# A minibinder against a Glaciecola punicea DUF2141 protein

The starting design is a 90-residue minibinder with three helices and a long N-terminal loop. The loop and the first two helices lie against the target, a DUF2141 domain-containing protein from Glaciecola punicea.

Target sequence: MKLLNTLLTVTLLSTALCVSAKTSQLNVTFKHIEKNEGNLMVALYNSKANYKGEGSPVQYASVPASAQKVSYTFKDLEKGTYAIKLFHDVNNNGKMDTNMFGIPQEGYGFSNNVGKFGEPDFIDAAFAVDGISAIEIIVR

Starting binder: SNHDDPVYEYFPSDLEAILEQFRRMARKFKENVHKIKSLRELEEVRNYLIMRKDSLVRKARREGDEEIVREANEIGERILEIAREWLEAQ

Folding the sequences together gives this model.
Amino acid sequence: MKLLNTLLTVTLLSTALCVSAKTSQLNVTFKHIEKNEGNLMVALYNSKANYKGEGSPVQYASVPASAQKVSYTFKDLEKGTYAIKLFHDVNNNGKMDTNMFGIPQEGYGFSNNVGKFGEPDFIDAAFAVDGISAIEIIVR
Amino acid sequence: SNHDDPVYEYFPSDLEAILEQFRRMARKFKENVHKIKSLRELEEVRNYLIMRKDSLVRKARREGDEEIVREANEIGERILEIAREWLEAQ
């Protein structure tokens, strides 16, 4: 009886940890949106490998850029380390517009507000998600 | 690389892809610099490209890729030379 209950308790704790692995969520506030048109195209990465293009983002969102500040919540996340890349598709053509030099002419951003002149490394953009987490990202 | 990631296409993080983007921007700068109409525009474009070069060089050094460091710096020097030639022609 007592040993069986202890074994069941350990199993339930292990099962509960597995079930709760995707109970975290992340609220992202996007700020300084200069043009209130189109959508923010937002990729959420859960590893350095996926961030570097060796796999896919764990989630991807198209967030209406309806104001200078908008929010989006990524749900069903595992506890862990994440990074975000985004671009602002102002005219809804599905692309980041560039000038004749190939320089971005639409907004972009990264978590921790790094990468002003190019994509930062994962470690520079990385942040923790544990339970209900929130961050702010400046759209450049 | 992952072509199903629409944000990755514009912000790849592997050295070879970043170098190829930088090569393309440098070619476009060489080809189109004659269309620049003001010192302010020249400085904005030049400064952007040099900051992109510095970011690529920093990443390449962390990964120990001296070939990419050398090439990125060589392209950067060519960008600066082209910008100086534009200034002298004014």
């Amino acid at each position: 009886m007592k040993l069986l209950n202890t074994l069941l308790t350990v199993t339930l704790l292990s099962t509960a940890l597995c079930v709760s692995a995707k109970t975290s969520q992340l609220n992202v506030t996007f700020k300084h949106i200069e043009k209130n048109e189109g959508n923010l195209m937002v990729a959420l990465y859960n590893s350095k490998a996926n961030y570097k293009g060796e796999g896919s983002p764990v989630q991807y969102a198209s967030v209406p850029a309806s104001a200078q500040k908008v929010s989006y919540t990524f749900k069903d996340l595992e506890k862990g380390t994440y990074a975000i890349k985004l671009f602002h598709d102002v005219n809804n053509n599905g692309k980041m517009d560039t000038n004749m030099f190939g320089i971005p002419q639409e907004g972009y951003g990264f978590s921790n507000n790094v990468g002003k002149f190019g994509e930062p490394d994962f470690i520079d953009a990385a942040f923790a998600v544990d339970g209900i987490s929130a961050i702010e990202i400046i759209v450049r | 690389s992952n072509h199903d990631d629409p944000v990755y296409e514009y912000f790849p993080s592997d050295l070879e892809a970043i170098l190829e983007q930088f090569r393309r921007m440098a070619r476009k700068f060489k080809e189109n610099v004659h269309k620049i109409k003001s010192l302010r525009e020249l400085e904005e474009v030049r400064n952007y490209l040099i900051m992109r070069k510095d970011s690529l060089v920093r990443k390449a050094r962390r990964e120990g890729d001296e070939e990419i460091v050398r090439e990125a710096n060589e392209i950067g020097e060519r960008i600066l030379e082209i910008a100086r030639e534009w200034l002298e022609a004014q």

The binder's loop crosses the target's strands, placing V7 against target A43, K85, L86 and F87, and F11 against target M96, Y108, F110 and E119. Binder F29, I36 and V45 gather around target F101. Along helix 2, Y48 and M51 meet target F117, while K59 and R62 pair with target D121.

All structures and changes in binding here are predictions, not measurements. Each candidate makes replacements in the parent sequence, the best binder so far, and only an improvement is carried forward.

## The N-terminal loop and the helix surfaces

Candidate 1, with loop replacements Y8V and F11M, is a poorer predicted binder. Valine trades target K52 and G53 for Y45. Methionine still reaches target M96, Y108 and F110, but loses E119 and the backbone hydrogen bond to K85. Aromatic rings may seat this loop better, though either replacement could be responsible.

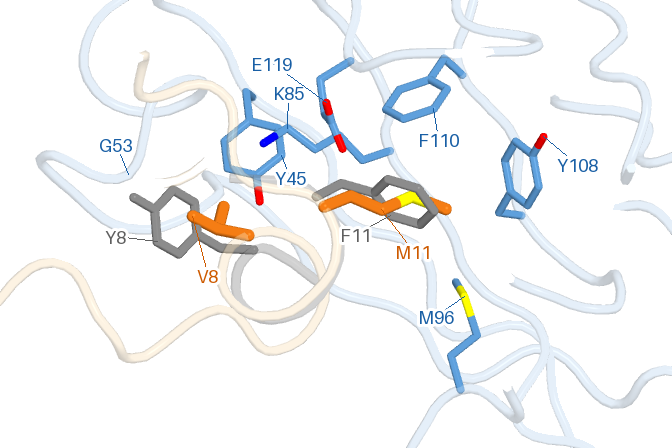
F11M and Y8V (old side chains gray, new orange) with target Y45, G53, K85, M96, Y108, F110 and E119 (blue). Each close-up shows one of several predicted models, with close polar atoms joined by dashes; the discussion ignores those that don't recur across predictions.

Candidate 2 combines D5E in the loop with E63R in helix 2, and predicted affinity falls. D5 hydrogen-bonds to target Y45 and rests against P57, whereas neither new residue finds a lasting partner. The binder shifts, and V7 leaves target A43, K85 and L86. Glutamate may be too long for aspartate's place.

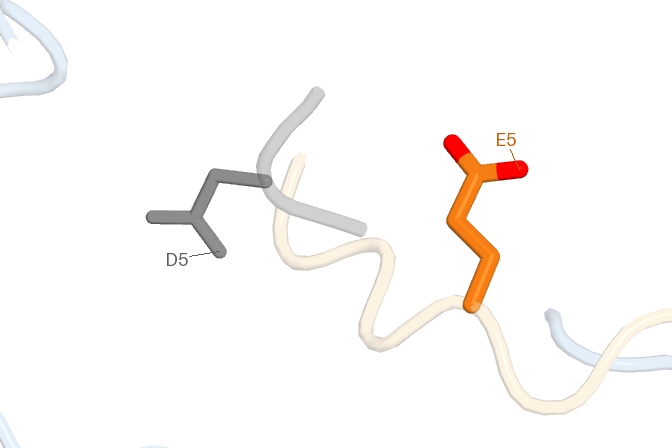
D5E, with the old binder overlaid on the new pose and no target residue near enough to draw.

In candidate 3, P12L in the loop and K28A in helix 1 leave predicted affinity about level. L12 gains a backbone hydrogen bond to target E119, while the short alanine only grazes target M100 and F101, where lysine lay closely. Gain and loss may cancel, and the parent sequence stays.

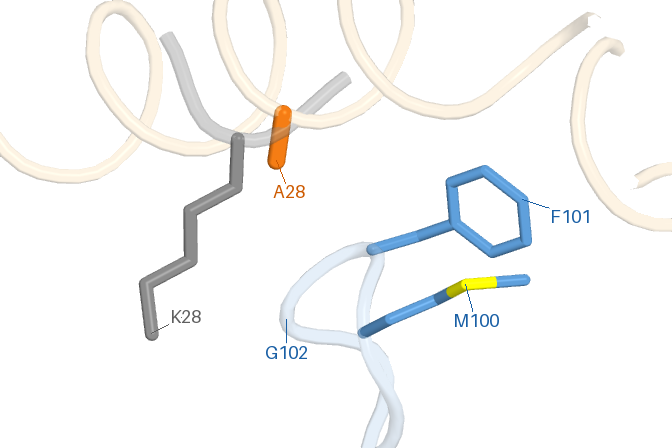
K28A with target M100, F101 and G102.

Candidate 4 carries D4N in the loop and G76L in helix 3, a pair expected to help. Unlike D4, N4 engages the target, touching P57 and making a backbone hydrogen bond to Y45. Binder D5 switches to a salt bridge with target K85. L76 has no lasting target contact, but leucine may steady the helix. Both replacements enter the parent sequence.

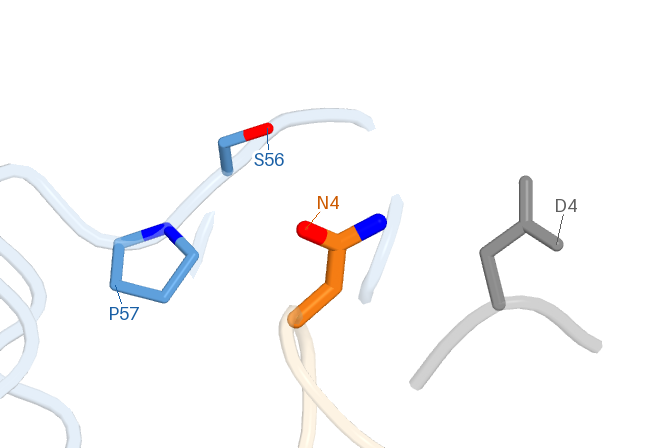
D4N with target S56 and P57, the old binder overlaid on the new pose.

## Around target F117, F87 and F101

With M51L and S55G in helix 2, candidate 5 is a poorer predicted binder. Leucine keeps methionine's contact with target F117, but glycine loses serine's light touch on F117 and G118. Glycine's flexibility may also loosen the helix.

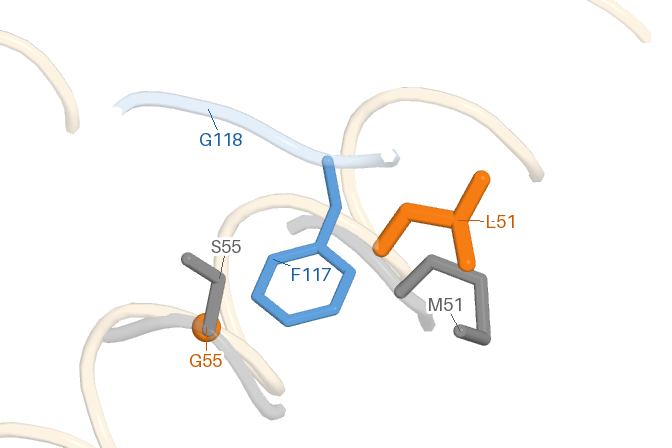
M51L and S55G with target F117 and G118.

Candidate 6 pairs V7G in the loop with F29H in helix 1, and predicted affinity falls sharply. V7 now nestles against target K85, F87 and F110, while glycine merely brushes F87. Histidine keeps little of phenylalanine's contact with target F101. Thinning the hydrophobic packing in separate regions probably explains the large loss.

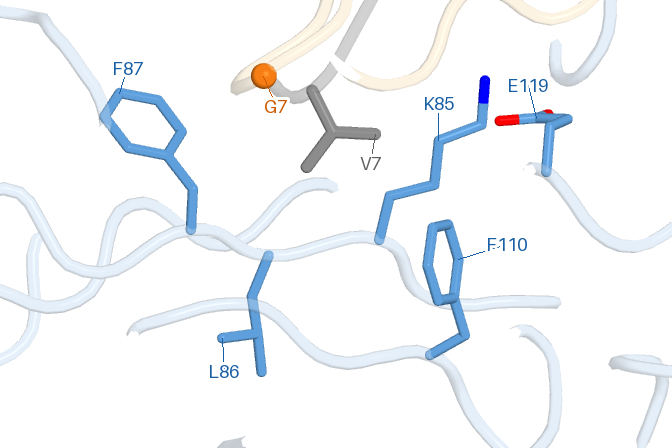
V7G with target K85, L86, F87, F110 and E119.

K28L and the helix 2 replacement R58E, in candidate 7, are expected to hurt. Leucine lies against target F101 as lysine does. R58, however, has a salt bridge to target D124 that glutamate cannot make, so the charge reversal is the likelier cause.

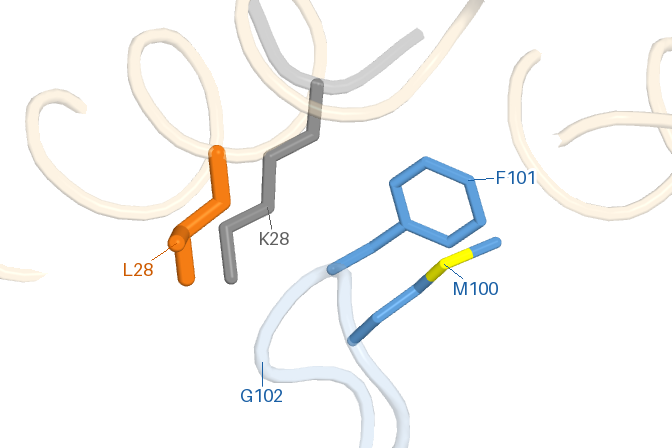
K28L with target M100, F101 and G102.

For candidate 8, with K28R and V45S, predicted affinity falls. Arginine preserves the contact with target F101. On helix 2, V45 spans target F101 and I103, but serine reaches only F101. A small polar group seems ill suited to this hydrophobic patch.

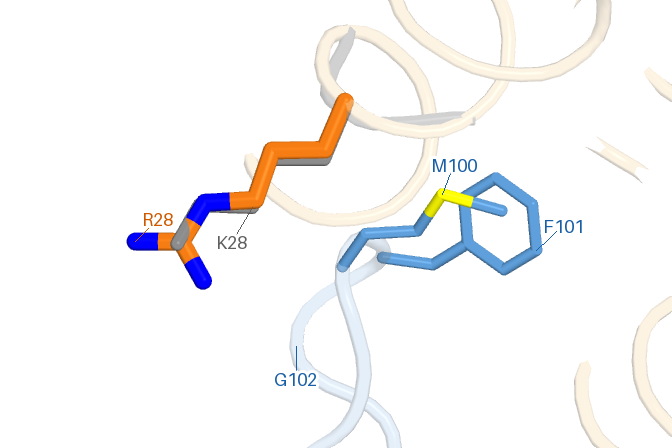
K28R with target M100, F101 and G102, the old binder overlaid on the new pose.

## The loop's path past target Y60, E119 and M96

Candidate 9 makes loop replacements P6F and S13N and is a much poorer predicted binder. Proline fits against target A43, Y60, K85 and F87, of which phenylalanine retains only Y60. N13 keeps serine's target partners, K52 and E119, and adds Y51, now bonding to E119 through its backbone. Losing the compact, rigid proline may be the larger cost.

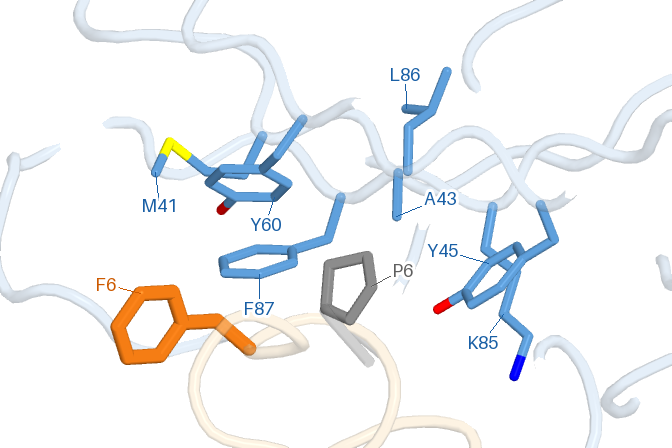
P6F with target M41, A43, Y45, Y60, K85, L86 and F87.

Candidate 10 combines S13G with A26E in helix 1, and predicted affinity rises. Glycine gives up target K52 and hydrogen-bonds to E119 through its backbone instead of a side chain. Position 26 stays off the interface. The contacts do not explain the gain, though glycine may ease the loop's turn. Both replacements are kept.

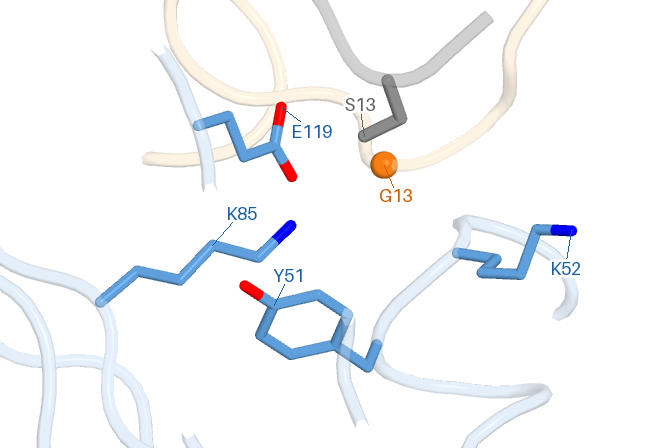
S13G with target Y51, K52, K85 and E119.

With N4Y in the loop and R24D in helix 1, candidate 11 is a better predicted binder. N4 has no lasting contact in the current parent sequence, whereas tyrosine settles against target Y60. Position 24 engages the target in neither form, so the aromatic contact is a plausible but unproven cause. This candidate becomes the parent sequence.

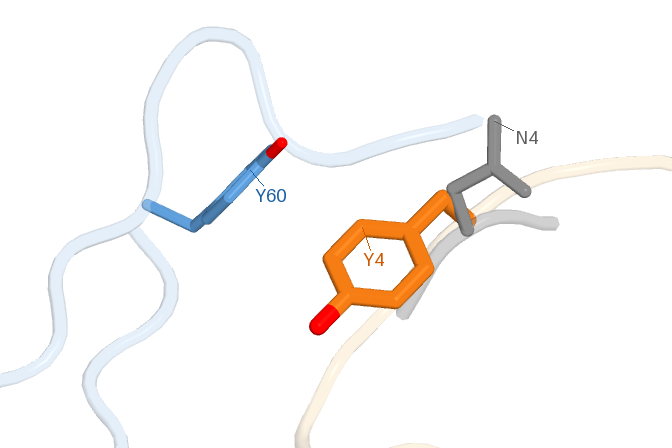
N4Y with target Y60.

Candidate 12 brings Y10F in the loop and M25Y in helix 1, which together are expected to hurt. Phenylalanine stays against target F87, K95 and M96, but lacks the hydroxyl that bonds to the M96 backbone. Y25 meets target G102 more firmly than methionine does, apparently without compensating.

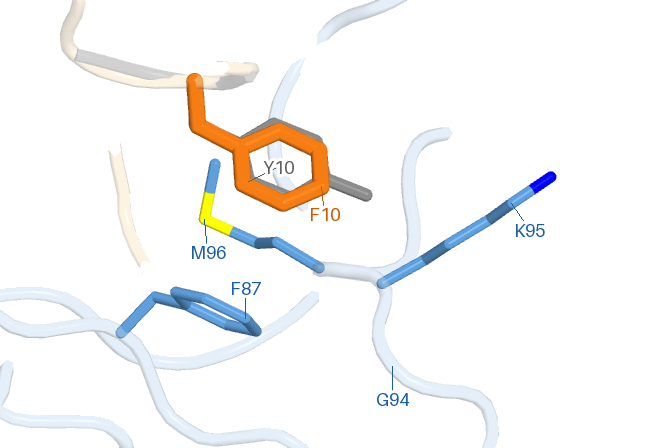
Y10F with target F87, G94, K95 and M96.

## The rim of the F101 patch

In candidate 13, K28I and R52M lower predicted affinity. Isoleucine maintains contact with target F101. On helix 2, arginine skims target F117 and G118, and methionine only F117. Binder N32 also loses its hydrogen bond to the target M100 backbone, which may matter more than these small local changes.

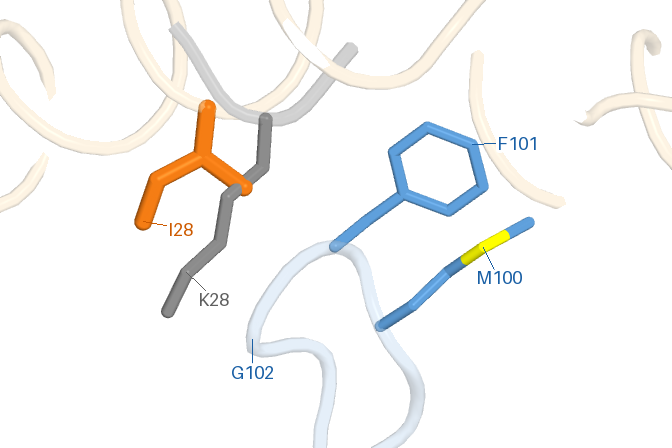
K28I with target M100, F101 and G102.

Candidate 14, carrying K28D and E41S, is a poorer predicted binder. Aspartate still touches target F101, while serine, on helix 2, loses glutamate's faint contact with M100 and F101. The contacts explain little, although aspartate may hold its charge too near a nonpolar surface.

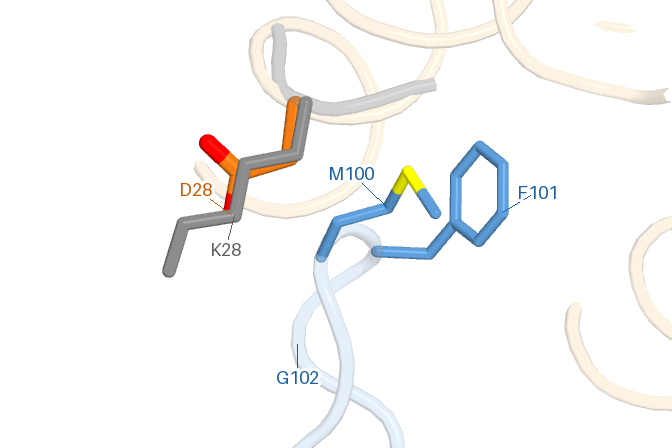
K28D with target M100, F101 and G102.

## The ends of the loop and the face of helix 2

Candidate 15 introduces G13Y and S55T, and predicted affinity falls. Tyrosine exchanges glycine's backbone bond to target E119 for a bond to the K52 backbone, and lies against K52, G53 and E119. Threonine sits more firmly on target F117 and G118. These added contacts do not account for the loss, but a rearrangement around binder Y4 and D5 might.

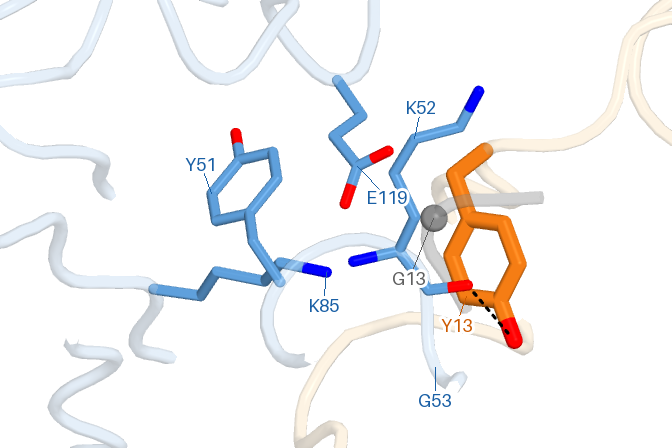
G13Y with target Y51, K52, G53, K85 and E119.

Y4E and R52Q, in candidate 16, are expected to hurt. Glutamine grazes target F117 and G118 much as arginine does. Glutamate loses tyrosine's contact with target Y60, and binder P6 leaves target M41 and A43. This suggests that the ring at position 4 helps seat the loop.

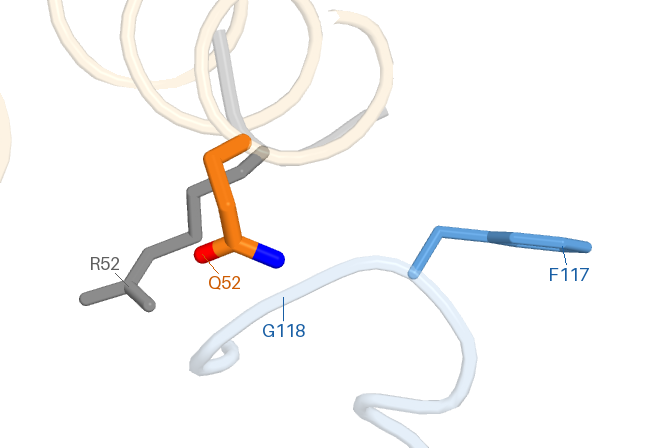
R52Q with target F117 and G118.

Loop replacements H3Y and D5I make candidate 17 a poorer predicted binder. Tyrosine loses histidine's contact with target S56. Isoleucine touches target P57 and Y60 but cannot reproduce aspartate's hydrogen bond to Y45. Taken with D5E, this suggests that position 5 needs both short reach and polarity.

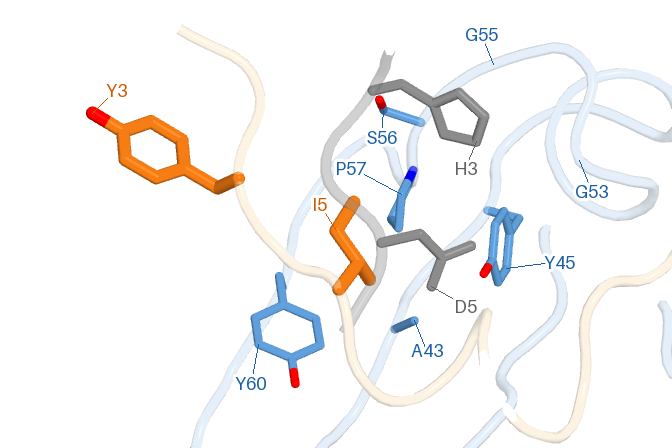
D5I and H3Y with target A43, Y45, G53, G55, S56, P57 and Y60.

Candidate 18 has H3R and P12D, and predicted affinity falls steeply. Arginine loses target S56. Where proline made only glancing contacts, aspartate puts a negative charge beside target E119, and binder F11 loses its backbone bond to target K85. Since leucine was tolerated at position 12, repulsion is a likelier cause than the loss of proline.

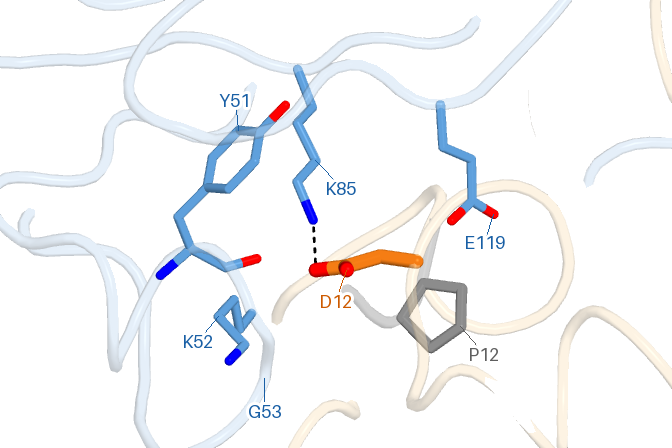
P12D with target Y51, K52, G53, K85 and E119.

In candidate 19, V45I and Y48F on helix 2 are expected to make little difference. Isoleucine extends valine's contact with target F101 to I103, and phenylalanine keeps target I103 and F117 while adding P104. The patch seems to accept similar hydrophobic residues, but neither replacement is carried forward.

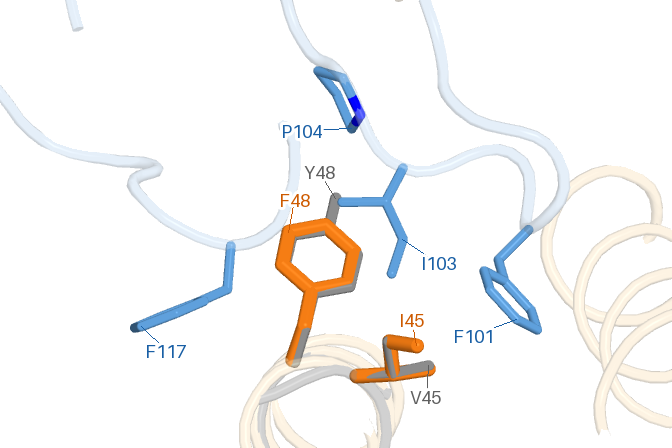
Y48F and V45I with target F101, I103, P104 and F117.

## The whole interface

The best design is candidate 11, a far better predicted binder than the start. It carries D4Y (by way of N4), S13G, R24D, A26E and G76L. The replacements arrived in pairs, so their separate contributions are unknown.

Final binder: SNHYDPVYEYFPGDLEAILEQFRDMERKFKENVHKIKSLRELEEVRNYLIMRKDSLVRKARREGDEEIVREANEILERILEIAREWLEAQ

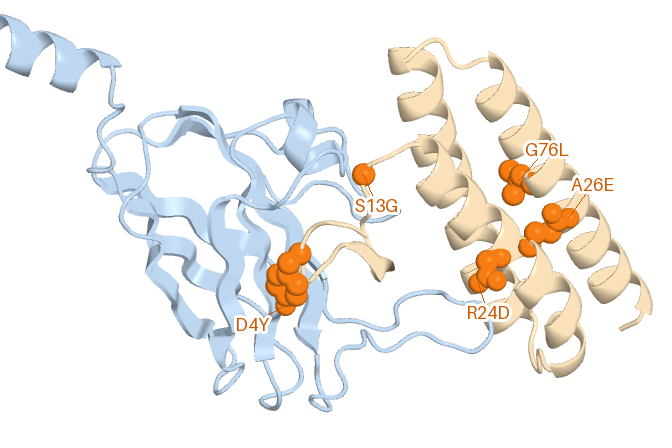
The final complex, with the target pale blue, the binder pale orange and side chains that differ from the start as orange spheres.

The predictions favor a loop fitted closely across the target's strands. They point to an aromatic residue at binder position 4 for target Y60, aspartate at 5 for target Y45, and compact proline and valine at 6 and 7. Binder Y10 offers a ring and a hydroxyl to the target's M96 region, F11 covers target Y108 and F110, and glycine appears to suit position 13.

On the helices, the predictions favor hydrophobic side chains at binder positions 29, 45 and 48, facing target F101, I103 and F117. No candidate that replaces K28 improves on its parent sequence. Positive residues at 58, 59 and 62 complement target D121 and D124.

The changes to avoid, as far as paired replacements can show, are shrinking the hydrophobic anchors or making them polar, adding bulk at binder positions 6 or 13, removing the hydrogen-bonding groups at 5 or 10, and placing negative charge beside target E119 or D124.